User: A lone tryptophan marks this site on large ribosomal subunit protein bL9 from Bacillota.

The target sequence is: MKVILLEDVKGMGKKGDLVNAKTGYARNFLFPKNLAIEGTKDNLTQWEMDKANREKEEAVARKEAEELKRRLESLKLKVTGKTGGTSRLFGAVTSMDVESALKKQENIEIPKKKIEIKEAIKELGTYHVNIRVYPEIVADLTIEVVEA

The starting minibinder is: SILFRIALARQSLERAYELLFMPPRARRIALRQAEVLLASAEQLHRARPGSRNLRRIVRKLRRLRREFRRGAGDIDRNFREAFRVADRLAREAR

Modelled complex:
């Protein structure tokens, strides 16, 4: 019988999957434990509509992320820092500094948790930071750390 | 099935939160799912008008819908609260 999983079930599938299950297994294990619901006509219709909407949303989001990646990779973002007359910053550039600069200069809203600075940036100069714009899509952002 | 609609909305919220790359899009998806959850909660509450649990869930979903619409509040906190409310609603639907 067709069932729709409500939770991940090892060896069967993930939450939200439509799978075939033996009738005895579904009735004696999956349904009583609330691990799945029966693939009735109404449930299958709704599942198909949700799947189609999900695929459409993912395609749009991926396209927008690819466009954002290209835009970010075309930037040379200025980030200001304070020095004492040398090239050494008083404090390292943070992901929050990059987030703020992106918003202020380019009106691009990227959460700081999506900004990865692999090694501490403690001096003036040109650096590269990674921005995860979508799963498996990472933008390489060039930043120029300049004196305030 | 109302349980299934709740489960789909919960999963869409989870995906939006885990795949957050553009907060305006994440908020729009969350708003849509909050509306689905609210409609489901109101349907269950009409069937059980004396339920304090469902009344509380409806009120929380109305607040979350408003906050996602306005872009108000802490987005991470609002997503986590939406997960909890969806899970409570699913239990009420069982």

How are its mutants compared?

Reply: Each is built on the best design so far, the reference, and judged against it. Structures and binding effects alike come from computed models, not measurements.

User: What about binder phenylalanine 4 to histidine? In the first helix, it touches target Ile4, Ile37, Asn43, Gln46 and Trp47.

Reply: This is predicted to weaken binding. The mutant cannot be placed reliably, but histidine may be too polar beside the isoleucines.

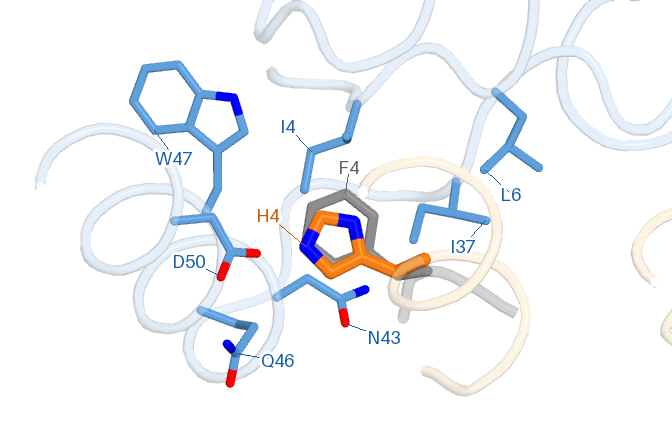
Phenylalanine 4 (gray) to histidine (orange), with target residues in blue, including Ile4, Ile37 and Trp47. Each close-up shows one of several predicted models, with close polar atoms joined by dashes; the text follows the consensus of the predictions, so the two can differ.

User: And leucine 19 to arginine, at a loop position with no lasting target contact?

Reply: Binding is predicted to strengthen, making this the reference. Arginine forms a salt bridge with target Glu58, which probably explains the gain.

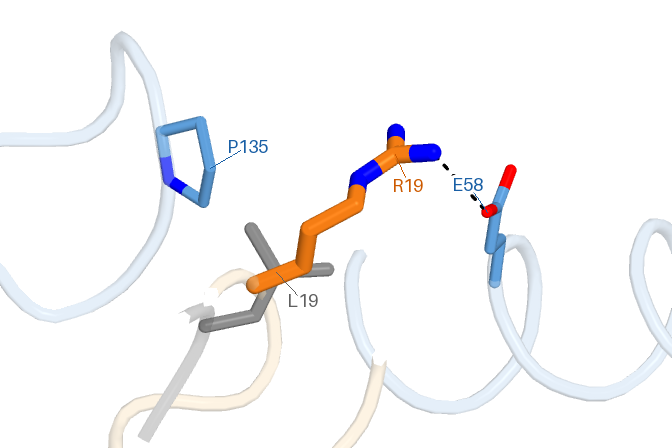
Leucine 19 to arginine, with target Glu58 and Pro135.

User: First-helix arginine 15 lies against target Arg54, another positive charge. What if it becomes aspartate?

Reply: The change is predicted to weaken binding. Aspartate does form a salt bridge with target Arg54, so the contacts leave this unexplained.

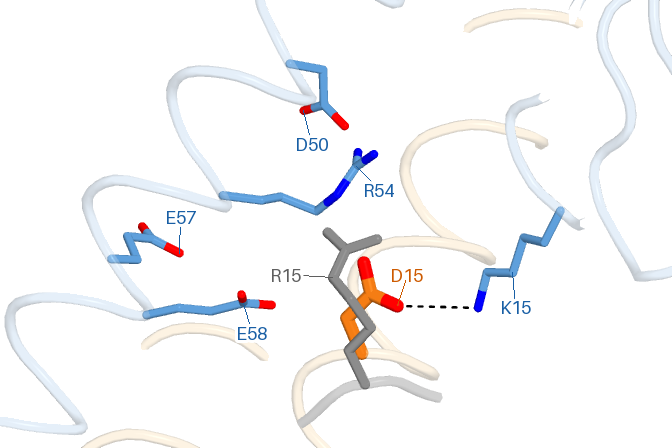
Arginine 15 to aspartate, with target Asp50, Arg54 and Glu58.

User: How about leucine 8 to phenylalanine? This first-helix leucine rests on target Gln46 and Asp50.

Reply: Predicted binding weakens, despite new polar contacts elsewhere. The ring keeps target Asp50 but loses Gln46, suggesting a poorer fit against that helix.

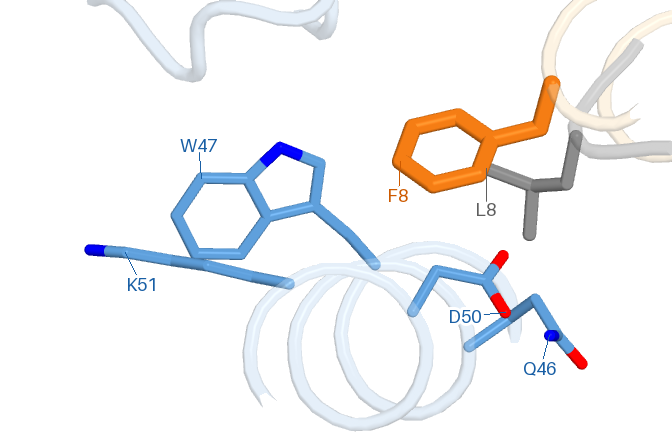
Leucine 8 to phenylalanine, with target Gln46, Trp47 and Asp50.

User: What of glutamine 11 to glutamate with proline 23 to arginine? The glutamine touches target Lys15, and the second-helix proline meets target Glu109 and Pro111.

Reply: Together they are predicted to weaken binding greatly. No dependable arrangement emerges, and neither change can be blamed separately.

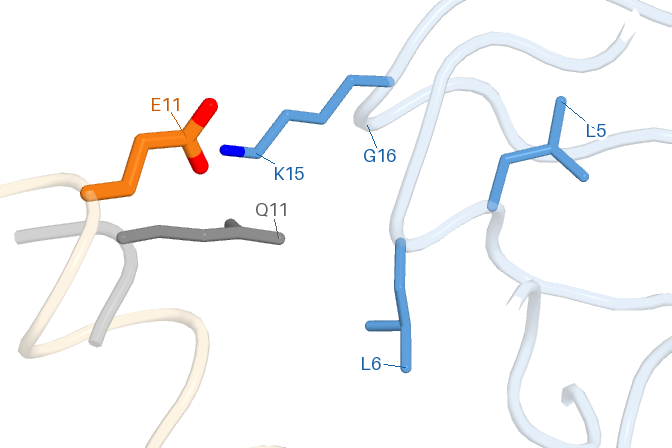
Glutamine 11 to glutamate, with target Leu6, Lys15 and Gly16.

User: Back beside target Arg54, what does arginine 15 to tryptophan do?

Reply: It is predicted to weaken binding. The ring lies across target Arg54, Glu57 and Glu58, while binder Arg32 loses its salt bridge to Glu57. A bulky aromatic may suit this charged stretch poorly.

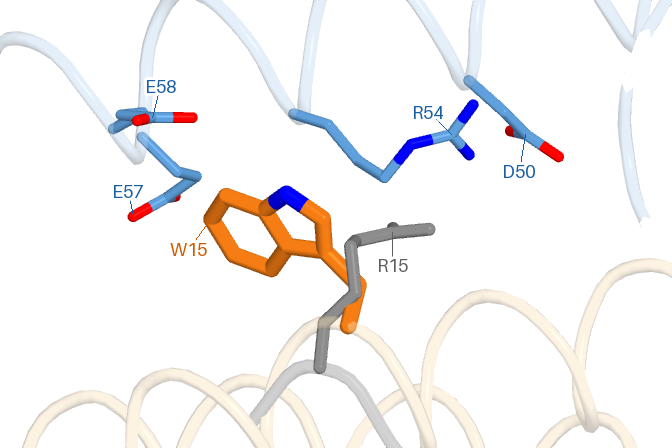
Arginine 15 to tryptophan, with target Arg54, Glu57 and Glu58.

User: And phenylalanine 4 to glutamate, where the ring meets target Ile4 and Ile37?

Reply: Binding is predicted to weaken sharply. The binder's placement is uncertain, though burying a charge against hydrophobic side chains is probably costly.

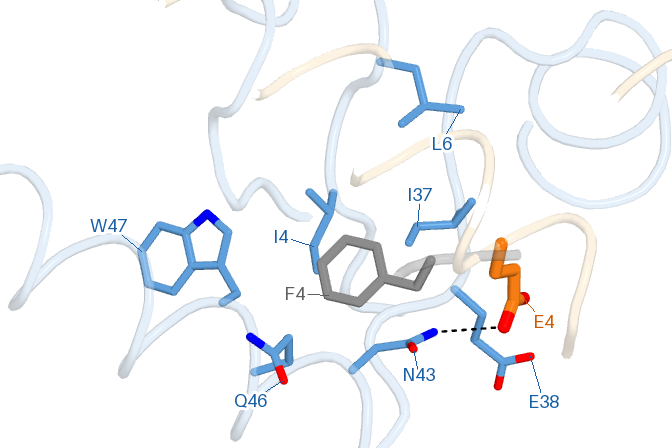
Phenylalanine 4 to glutamate, with target Ile4, Ile37 and Trp47.

User: What about phenylalanine 4 to leucine, in that same patch?

Reply: This mutant is predicted to strengthen binding greatly and becomes the reference. Leucine keeps target Ile4, Ile37, Asn43 and Gln46 but gives up Trp47, and binder Arg94 loses a hydrogen bond to target Asn34. A smaller, still hydrophobic side chain may settle in more comfortably.

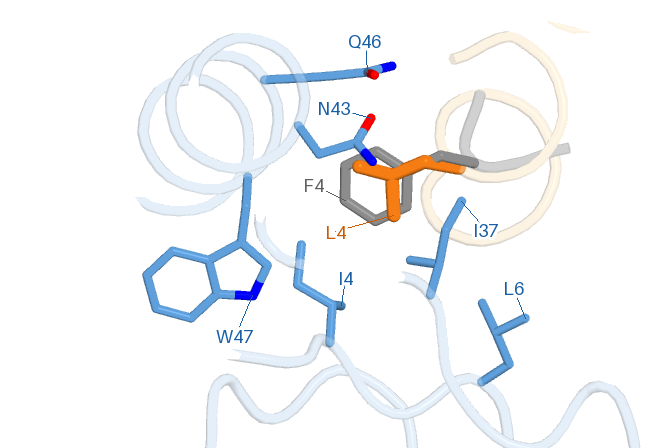
Phenylalanine 4 to leucine, with target Ile4, Ile37, Asn43 and Gln46.

User: Consider arginine 15 to lysine plus proline 24 to lysine. The arginine touches target Arg54, while the proline only grazes target Glu109.

Reply: The pair is predicted to weaken binding. Neither lysine holds a contact, the binder shifts, and its Met22 and Pro23 leave target Leu68 and Pro111, respectively. Either change could be responsible.

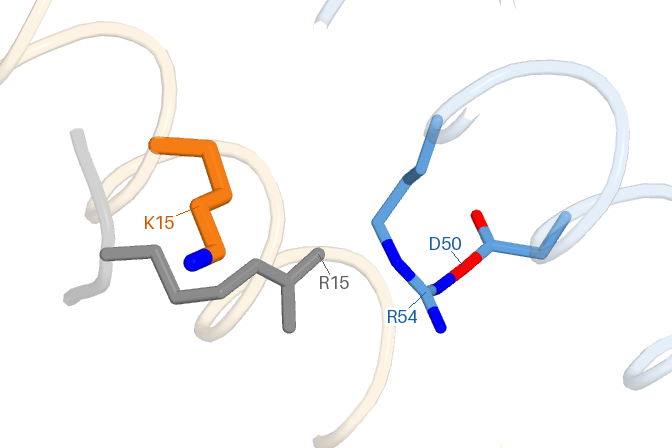
Arginine 15 to lysine, with target Asp50 and Arg54.

User: Leucine 20, in the binder's loop, has no consistent partner. What if it becomes glutamate?

Reply: Predicted binding is essentially unchanged, so the reference stays. Glutamate lies against target Lys114, adding a salt bridge and a backbone hydrogen bond. The cost of stripping water from those charges may cancel the benefit.

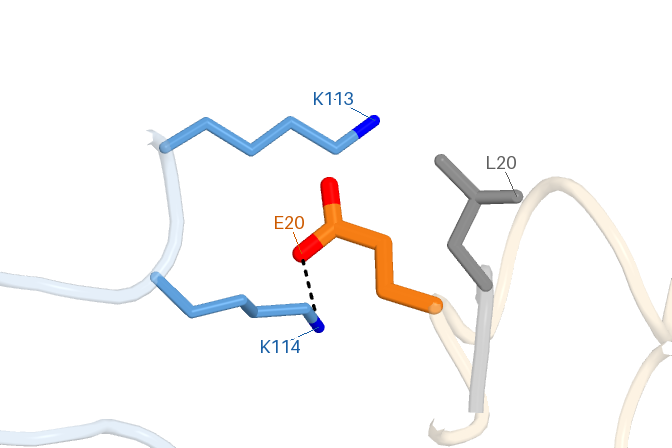
Leucine 20 to glutamate, with target Lys113 and Lys114.

User: What about alanine 7 to phenylalanine with arginine 19 to glutamine? The first-helix alanine brushes target Leu6, and in the current reference the arginine makes a backbone hydrogen bond to target Lys114.

Reply: These changes are predicted to strengthen binding, and both enter the reference. Phenylalanine covers target Leu6, Lys15 and Gly16, while glutamine keeps the backbone bond. The added packing plausibly helps, but other contacts also rearrange, and neither change is tested alone.

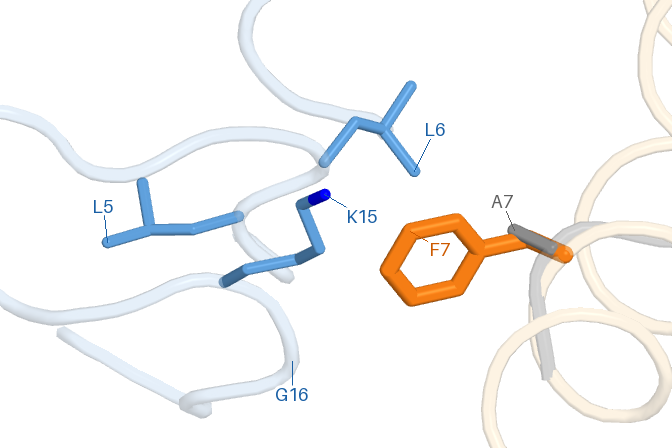
Alanine 7 to phenylalanine, with target Leu6, Lys15 and Gly16.

User: And arginine 27 to lysine? This second-helix arginine forms a salt bridge with target Glu109.

Reply: Although the charge is preserved, binding is predicted to weaken. Lysine finds no stable partner, the binder moves, and its Phe21 leaves target Lys114 and Arg132. The bridge may need arginine's longer reach.

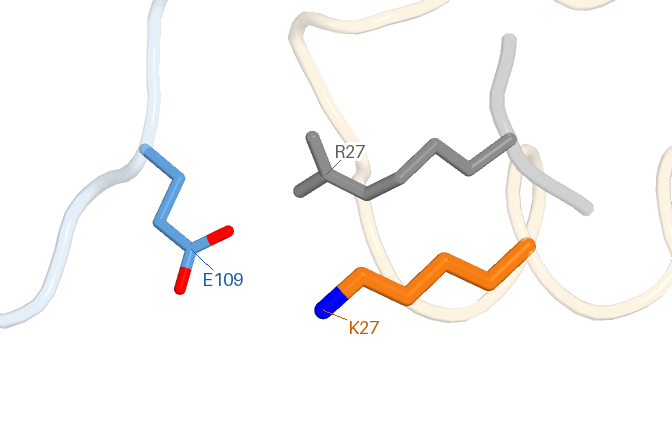
Arginine 27 to lysine, with target Glu109.

User: Nearby, binder Arg25 touches target Ala61 and hydrogen bonds to the backbone of target Glu57. How does arginine 25 to leucine fare?

Reply: Predicted binding holds about level, and the change is not kept. Leucine rests on target Val60 and Ala61, perhaps making up for the hydrogen bond with hydrophobic contact.

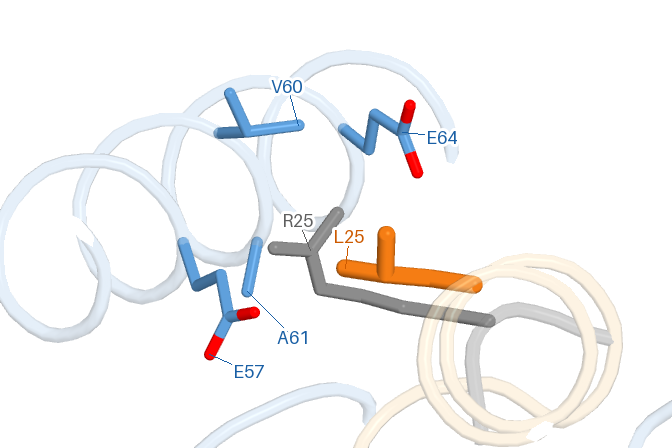
Arginine 25 to leucine, with target Glu57, Val60 and Ala61.

User: What of phenylalanine 21 to proline? This loop residue sits against target Lys114, Arg132, Val133, Tyr134 and Pro135.

Reply: Proline is predicted to weaken binding. It meets target Leu68 and Ile110 instead as the binder repositions. It probably cannot replace the ring's broad surface, and may also constrain the loop.

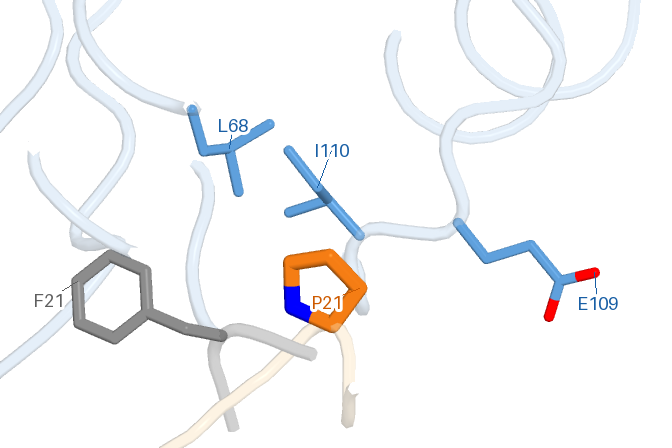
Phenylalanine 21 to proline, with the old binder overlaid on the new pose, beside target Leu68, Glu109 and Ile110.

User: How about arginine 28 to asparagine, where the second helix forms a salt bridge with target Glu64?

Reply: Binding is predicted to weaken. Asparagine makes no lasting contact, probably because it lacks both the length and the charge.

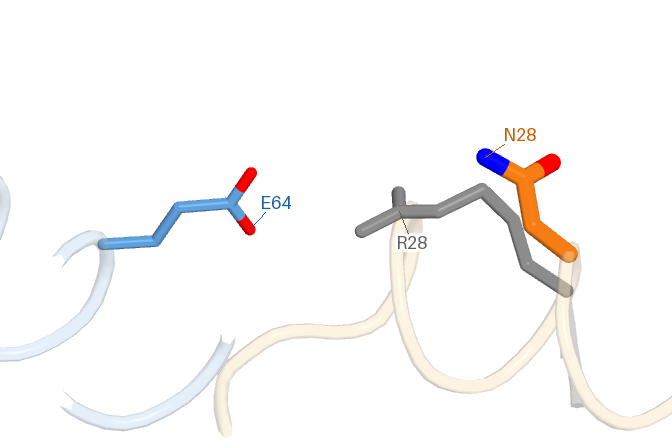
Arginine 28 to asparagine, with target Glu64.

User: And proline 24 to tyrosine? The proline now rests against target Glu109.

Reply: That is predicted to weaken binding. Tyrosine has no regular partner, and the binder shifts, drawing its Phe21 off target Lys114 and Arg132. Proline may help shape the start of the second helix.

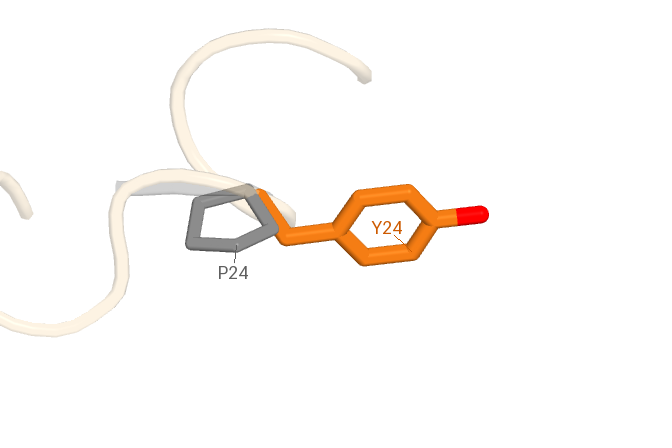
Proline 24 to tyrosine, with the old binder overlaid on the new pose and no target residue near enough to draw.

User: Which design ranks best overall?

Reply: The one combining phenylalanine 4 to leucine, alanine 7 to phenylalanine and leucine 19 to glutamine, by way of arginine. It is predicted to bind far more strongly than the start, with a confidently modelled interface.

Its sequence is: SILLRIFLARQSLERAYEQLFMPPRARRIALRQAEVLLASAEQLHRARPGSRNLRRIVRKLRRLRREFRRGAGDIDRNFREAFRVADRLAREAR

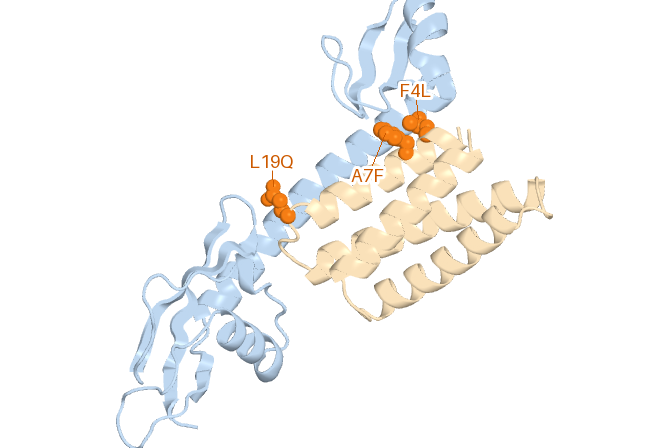
The whole complex, with the target pale blue, the binder pale orange and side chains that differ from the start as orange spheres.

User: So what does this target want from a binder?

Reply: On the binder's first helix, the predictions favor hydrophobic side chains sized to fit: Leu4 against target Ile4 and Ile37, and Leu8 against target Gln46 and Asp50. Binder Phe7, over target Leu6, is favored in combination with Gln19. Binder Arg15 is worth keeping despite its positive neighbour.

In the binder's loop, they favor aromatic Phe21 across target Arg132 to Pro135, with hydrophobic Met22 beside it. The second helix does best keeping Pro23 and Pro24, with Arg27 and Arg28 reaching target Glu109 and Glu64.

They argue against polar or charged residues at binder position 4, aromatic bulk at 8 or 15, proline at 21, and shorter side chains at 27 or 28. An extra salt bridge alone does not guarantee stronger predicted binding.